Designing a nanobody against peptidyl-prolyl cis-trans isomerase C

The target is peptidyl-prolyl cis-trans isomerase C, an enzyme that speeds rotation about the peptide bond preceding proline. Its site combines helix, strand and loop residues, both polar and nonpolar.

Target sequence: MARATARHILVASEDKCNELKSAIEGGADFAQLAKDNSTCPSGRSGGDLGSFGPGQMVKEFDTVVFSAPVGVVQGPVKTQFGYHLLEVTSRQD

Starting nanobody: QWQLVESGGGLVQAGGSLRLSCTASGFTLSSRVTAWYRQTAGNEREWVAFIDSDGGTGYAKSVKGRFTISRDNAKNTVYLQMNSLKPEDTAVYYCATALDNDFAKAEAHWGQGTPVTVSS

Backbone model:
């Protein structure tokens, strides 16, 4: 039974999303950027999504979460709510 | 069957005020995040504000200080009070809601929109 934990940042524009991705790749703290920038309430908890299985997240997330390397920020991922940065923090296949 | 219905839009002069309502039936807003988005022709929807299940709020920079989001749990309704309106606020306003206080969750609902026109 597949399970993952992840965190995300949701922003309104692709340009902002790319700016934050570059900052994280350069060493900025993901959780602090989520607190400062995310339009989701989870931003206040560093973007934490908790534990979930397939189908519990928007479809755009499922394809990324269950294939991406753990600990490597992914994105931008476009959804109907904007642009996400997404990082899998653990995965159990 | 669920519904999420916006109302309260209309034509208003710059500097004026409107209050939008977003009412749910078939599910409860008090346990969810609800947000307002707005859209002009040819553009993607722009986030405006959210209210979470604990009553915490967030606002886009362009509306902070002018707009206030609130919720009345007894009426299963979220409001957007829009003050000091500008022509740039002209848009169709949509409400949206999602499970577990996160728009990353699979179940999300959108309303059909309420148009707001702010004339100069």
């Amino acid at each position: 039974m597949a399970r993952a934990t992840a965190r995300h940042i949701l922003v309104a524009s692709e340009d902002k999303c790319n700016e934050l991705k570059s900052a994280i790749e350069g060493g900025a703290d993901f959780a602090q950027l989520a607190k400062d920038n995310s339009t989701c309430p989870s931003g206040r908890s560093g973007g934490d999504l908790g534990s979930f299985g397939p189908g519990q997240m928007v479809k755009e997330f499922d394809t990324v979460v269950f294939s991406a390397p753990v600990g490597v920020v992914q994105g931008p991922v476009k959804t109907q709510f904007g642009y996400h940065l997404l990082e899998v923090t653990s995965r159990q296949d | 069957q669920w519904q999420l219905v916006e109302s309260g839009g209309g034509l208003v002069q710059a500097g004026g005020s409107l209050r939008l309502s977003c009412t749910a039936s078939g599910f409860t807003l008090s346990s969810r995040v609800t947000a307002w988005y707005r859209q002009t022709a040819g553009n993607e929807r722009e986030w405006v504000a959210f209210i979470d299940s604990d009553g915490g709020t967030g606002y886009a920079k362009s509306v902070k200080g002018r707009f206030t989001i609130s919720r009345d749990n007894a009426k299963n309704t979220v409001y957007l009070q829009m003050n000091s309106l500008k022509p740039e606020d002209t848009a169709v306003y949509y409400c949206a809601t999602a499970l577990d206080n996160d728009f990353a969750k699979a179940e999300a609902h959108w309303g059909q929109g309420t148009p707001v026109t702010v004339s100069s």

All structures and binding outcomes here are computed, not measured. Numbering is sequential along each chain, without an antibody scheme. Target residues are marked as such, and all others belong to the nanobody, whose binding loops are CDR1, CDR2 and CDR3.

1. What does asparagine in place of Ala106 do? This CDR3 alanine rests against target Gln56 and Met57, with a backbone-to-backbone hydrogen bond to the glutamine. Prediction: The rank is essentially unchanged, and the start remains the running best. Asn106 keeps those contacts and adds a hydrogen bond to the backbone of target Gly55, to no evident benefit.

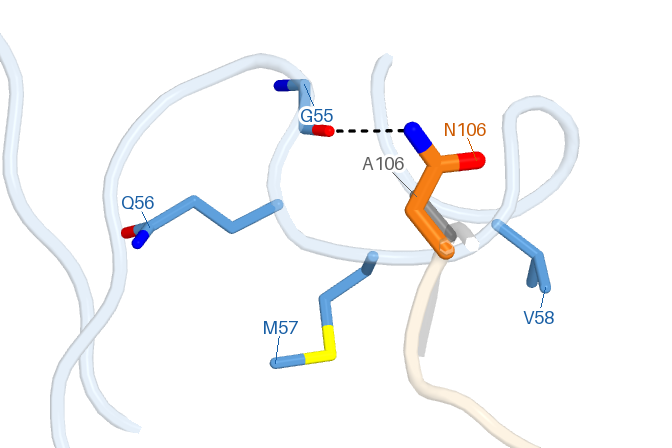
Asparagine (new, orange) in place of Ala106 (old, gray), with target Gly55, Gln56 and Met57 (blue). The close-ups each come from a single predicted structure, whose polar contacts are dashed; a bond that most other predictions lack is treated as absent in the text.

2. How about lysine in place of Phe50, with glutamine in place of Ala106? Phe50, in CDR2, covers target Thr39, Cys40 and Pro41. Prediction: The pair scores below the running best and is dropped. The nanobody cannot be placed reliably. Trading an aromatic face for a charge may hurt, but either substitution could be responsible.

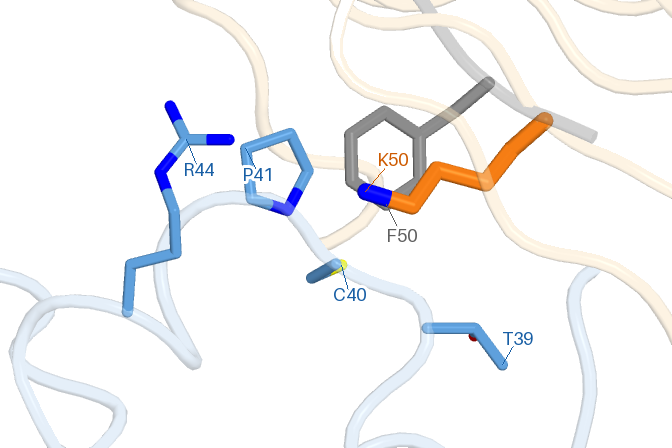
Lysine in place of Phe50, with target Thr39, Cys40 and Pro41.

3. What follows from alanine in place of Gly56 and tyrosine in place of Lys105? The CDR2 glycine grazes target Arg44, and the CDR3 lysine lies against target Met57. Prediction: The design ranks about level, so neither is kept. Ala56 remains marginal. Tyr105 retains the methionine contact and hydrogen-bonds to the backbone of target Leu49, a residue Ala104 now touches too.

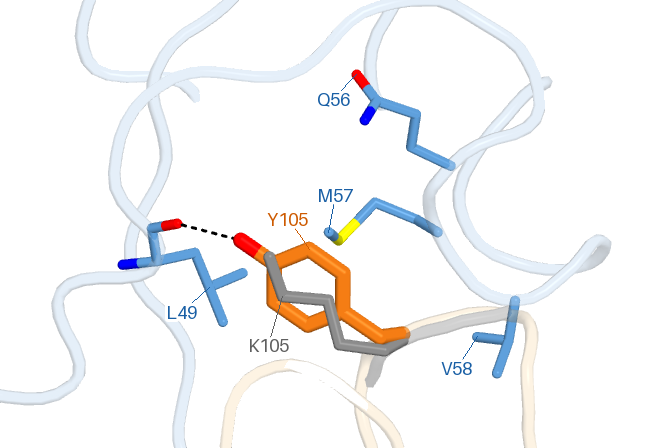
Tyrosine in place of Lys105, with target Leu49 and Met57.

4. And tyrosine in place of Gly56, which hardly reaches target Arg44? Prediction: The modelled interface improves, giving a new running best. Tyr56 packs against target Pro41 and Arg44, and the nanobody's Asp54 gains a salt bridge to that arginine. A larger side chain probably spans a gap that glycine and alanine leave open.

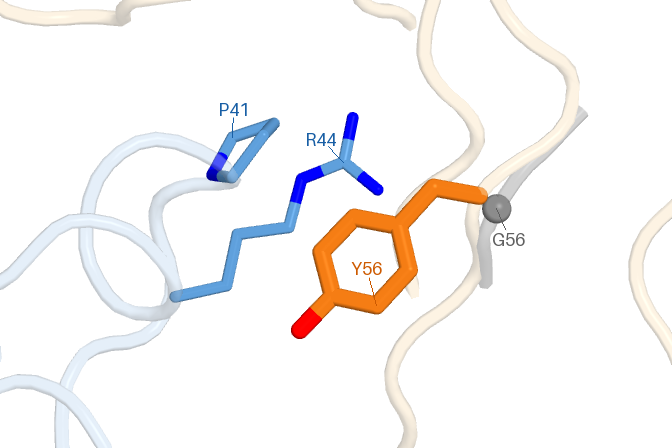
Tyrosine in place of Gly56, with target Pro41 and Arg44.

5. What comes of leucine in place of Phe103 and arginine in place of Lys105? In CDR3, the phenylalanine contacts target Cys40 and Phe81, and the lysine target Met57. Prediction: This is a better predicted binder, and both carry forward. The replacements keep those contacts and Leu103 also reaches target Leu10, while Asp102 loses its hold on target His8 and Cys40. Leucine may fit this nonpolar patch better, though the credit cannot be divided.

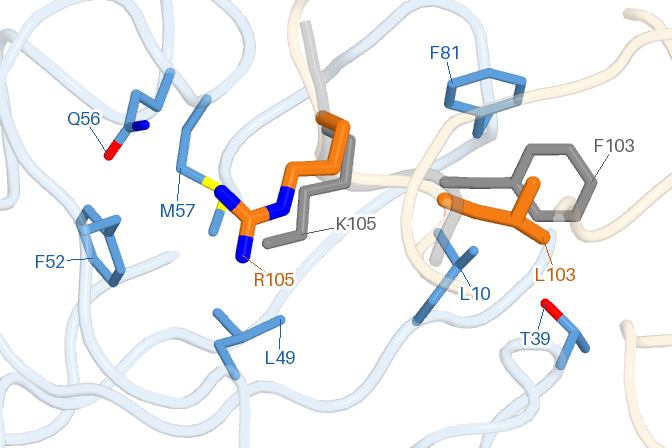
Leucine in place of Phe103 and arginine in place of Lys105, with target Leu10, Met57 and Phe81.

6. How does isoleucine in place of Ala98 fare alongside phenylalanine in place of Leu103? Ala98, in CDR3, has no consistent partner, while Leu103 touches target Leu10, Cys40 and Phe81. Prediction: The design ranks far lower and is set aside. Ile98 meets target Phe81, Phe103 keeps leucine's partners, and Asp102 regains its hold. However, Tyr56 leaves target Pro41, and Ala106 loses its backbone bond and its contact with target Met57. Added bulk may displace CDR3.

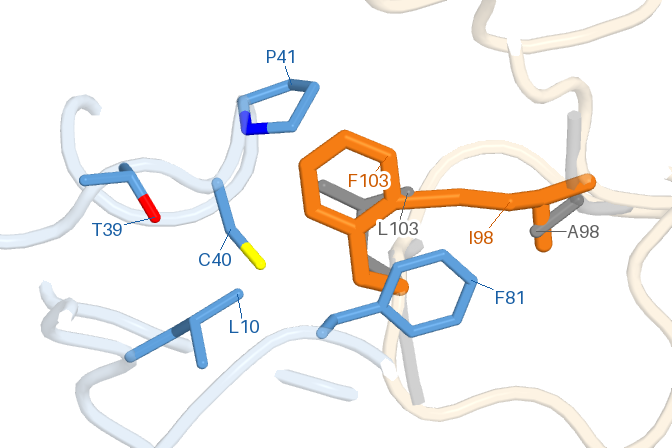
Isoleucine in place of Ala98 and phenylalanine in place of Leu103, with target Leu10, Cys40 and Phe81.

7. What about isoleucine in place of Val33, the CDR1 residue resting on target Pro41? Prediction: The modelled interface deteriorates sharply, so valine stays. Ile33 still touches the proline, but the salt bridge from Asp54 to target Arg44 disappears. Even one extra carbon may crowd this spot.

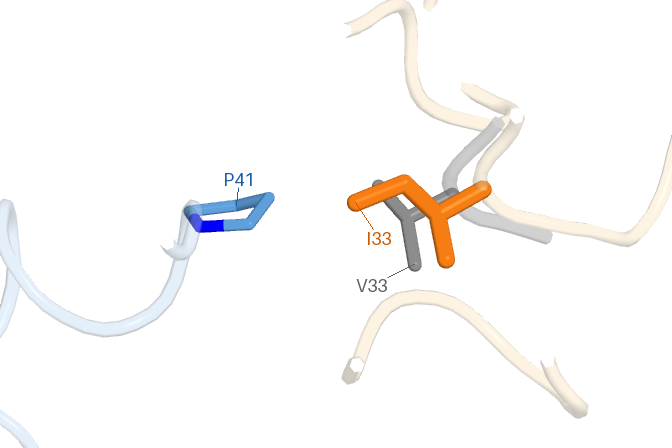
Isoleucine in place of Val33, with target Pro41.

8. What happens with leucine in place of both Tyr56 and Asp102? The tyrosine contacts target Pro41 and Arg44, while the aspartate now only brushes target His8, Cys40, Leu49 and Met57. Prediction: The pair scores above the running best and replaces it. Leu56 retains target Arg44, and Leu102 settles against target Leu49. Leu103 adds target Pro41, and Arg105 hydrogen-bonds to the backbone of target Gln56. Exchanging a poorly paired charge for nonpolar contact plausibly helps, although neither substitution is tested alone.

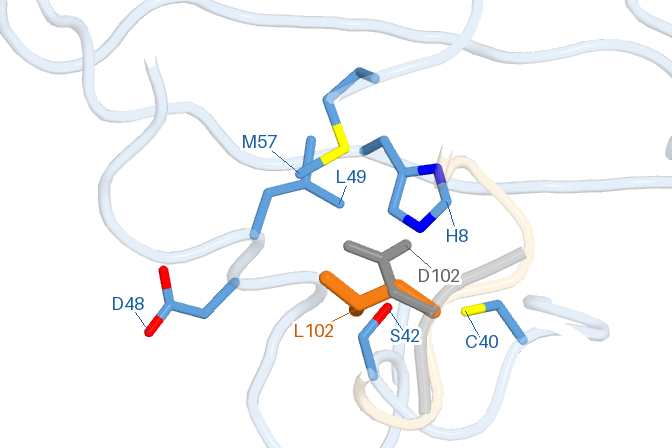
Leucine in place of Asp102, with target His8, Cys40, Leu49 and Met57.

9. How does flexible methionine in place of Val33 behave beside target Pro41? Prediction: It is a far poorer predicted binder and is dropped. Met33 touches the proline, but Leu103 no longer does. As in round 7, the space seems too tight for a side chain larger than valine.

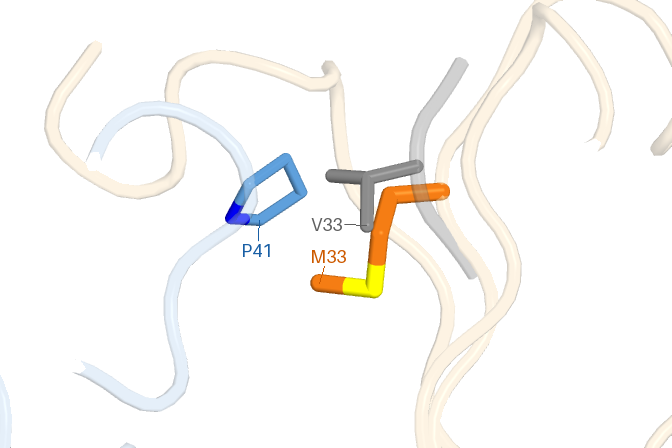
Methionine in place of Val33, with target Pro41.

10. What of glutamine in place of Asp54 and methionine in place of Ala106? Asp54 pairs with target Arg44, while Ala106 bonds to the backbone of target Gln56 and touches target Met57. Prediction: Together they are predicted to destabilize the complex greatly, and neither is kept. No dependable structure emerges. The lost charge, the added bulk or both could be the cause.

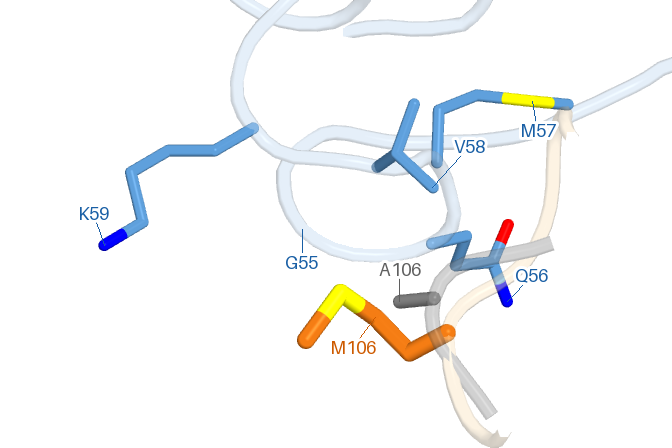
Methionine in place of Ala106, with target Gln56, Met57 and Val58.

11. What does valine in place of Ala106 do alone, beside target Gln56 and Met57? Prediction: It scores far below the running best, so alanine stays. Val106 touches target Gln56 and Val58, but the backbone bond and methionine contact are gone. Since the larger asparagine is tolerated in round 1, branching close to the backbone is a likelier problem than size.

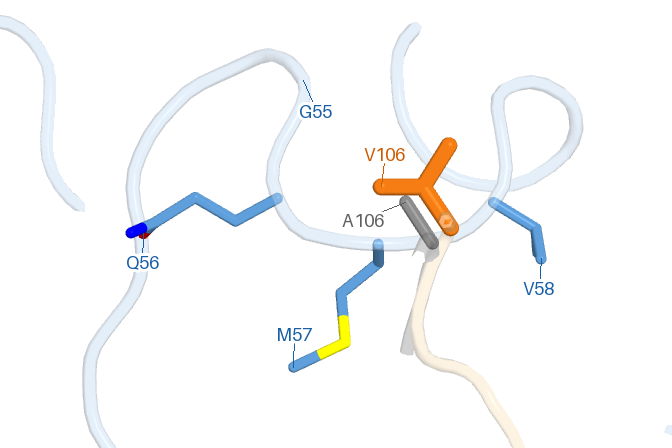
Valine in place of Ala106, with target Gln56, Met57 and Val58.

12. How about valine in place of Phe50 and glutamate in place of Ala98? The ring covers target Thr39, Cys40 and Pro41, and the alanine just skims target Phe81. Prediction: This design ranks much lower and is discarded. Its placement is uncertain, so the reason is conjecture: valine may cover too little, or glutamate may bring charge into nonpolar surroundings.

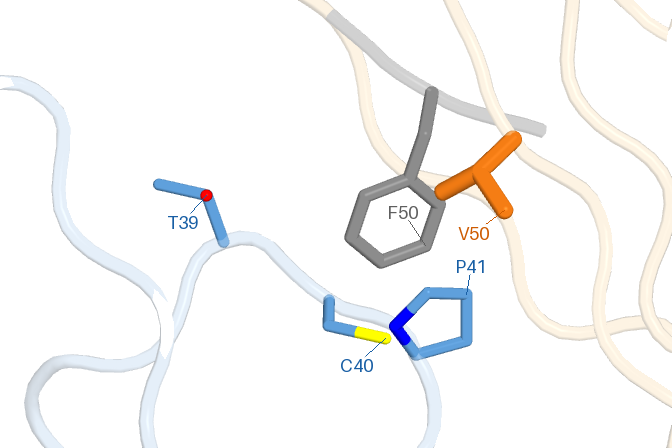
Valine in place of Phe50, with target Thr39, Cys40 and Pro41.

13. What results from asparagine in place of Arg105 and isoleucine in place of Ala106? Both old residues bond to the backbone of target Gln56 and touch target Met57. Prediction: The modelled interface deteriorates badly, and the running best stands. Ile106 keeps its backbone bond and contacts target Gln56, Met57 and Val58, but Asn105 makes only glancing contact. Asparagine may be too short, and isoleucine's branching may add strain.

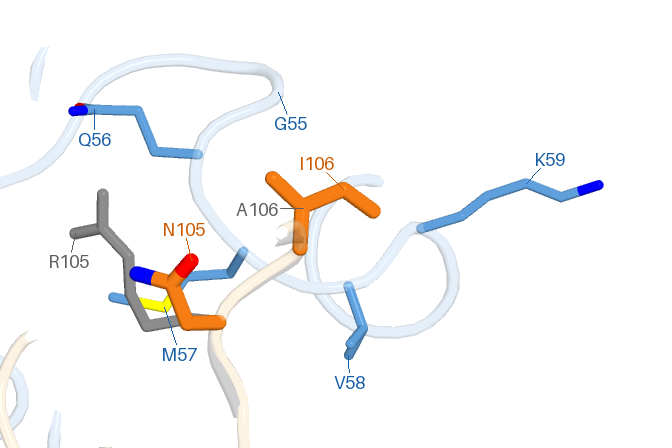
Asparagine in place of Arg105 and isoleucine in place of Ala106, with target Gln56, Met57 and Val58.

14. And leucine in place of Arg105 alone, next to target Gln56 and Met57? Prediction: A much poorer predicted binder results, so arginine stays. The binding arrangement is unresolved, but leucine's side chain cannot form hydrogen bonds, which may explain the drop.

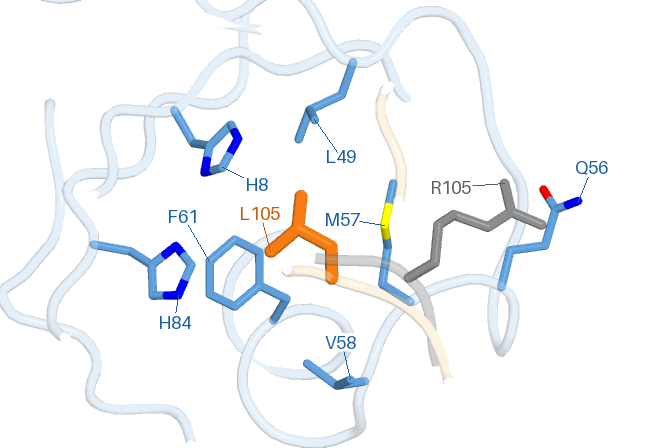
Leucine in place of Arg105, with target Leu49, Gln56 and Met57.

15. What happens on restoring aspartate in place of Leu102 and phenylalanine in place of Leu103? The first leucine contacts target Leu49, the second target Leu10, Cys40, Pro41 and Phe81. Prediction: The pair ranks far lower, and both leucines remain. Asp102 hydrogen-bonds to target His8 and Ser42, but Phe103 retains only target Cys40 and Phe81, and Arg105 loses its hydrogen bond. The polar gains apparently cannot offset these losses.

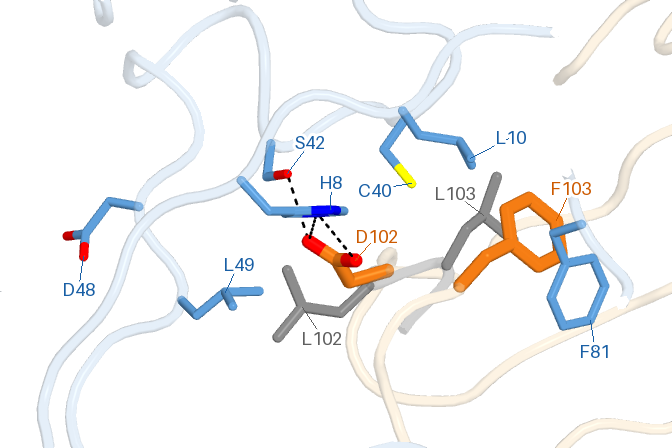
Aspartate in place of Leu102 and phenylalanine in place of Leu103, with target His8, Ser42, Leu49 and Phe81.

16. How does phenylalanine in place of Arg105 fare against target Gln56 and Met57? Prediction: It is predicted to destabilize the complex severely and is not kept. Phe105 touches the methionine but makes no hydrogen bond. Given tyrosine's showing in round 3, a long side chain with a polar tip seems to matter here.

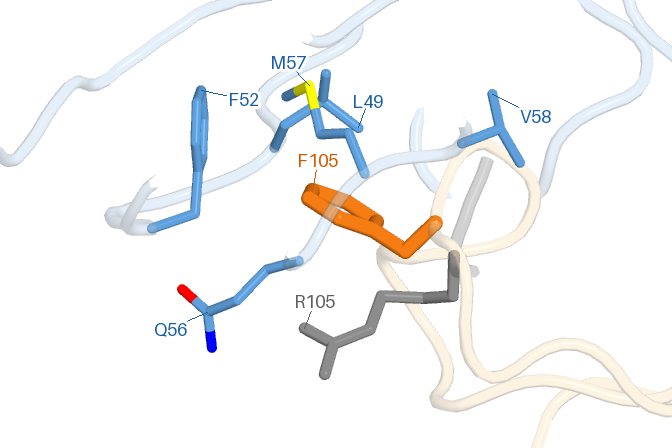
Phenylalanine in place of Arg105, with target Gln56 and Met57.

The overall best comes from round 8 and carries Leu56, Leu102, Leu103 and Arg105. It ranks far higher than the start, with a confidently modelled interface.

Final nanobody: QWQLVESGGGLVQAGGSLRLSCTASGFTLSSRVTAWYRQTAGNEREWVAFIDSDGLTGYAKSVKGRFTISRDNAKNTVYLQMNSLKPEDTAVYYCATALDNLLARAEAHWGQGTPVTVSS

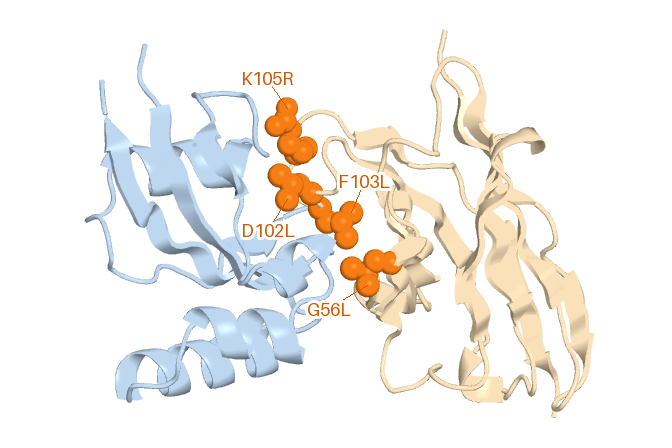
The final complex, with the target pale blue, the nanobody pale orange and side chains that differ from the start as orange spheres.

The predictions favor closely fitted nonpolar contact around target Pro41: valine at 33, probably an aromatic ring at 50, and a sizeable side chain at 56 meeting target Arg44 alongside acidic Asp54. In CDR3 they favor leucines at 102 and 103, judged together, a long hydrogen-bond donor at 105, and backbone bonds from Ala104 and Ala106 to target Val58 and Gln56. The framework, never varied, contributes Tyr37 and Trp110 against target Phe81, and Glu44 opposite target Lys78. The predictions argue against enlarging Val33, branching near the backbone at 106, or making 105 purely nonpolar.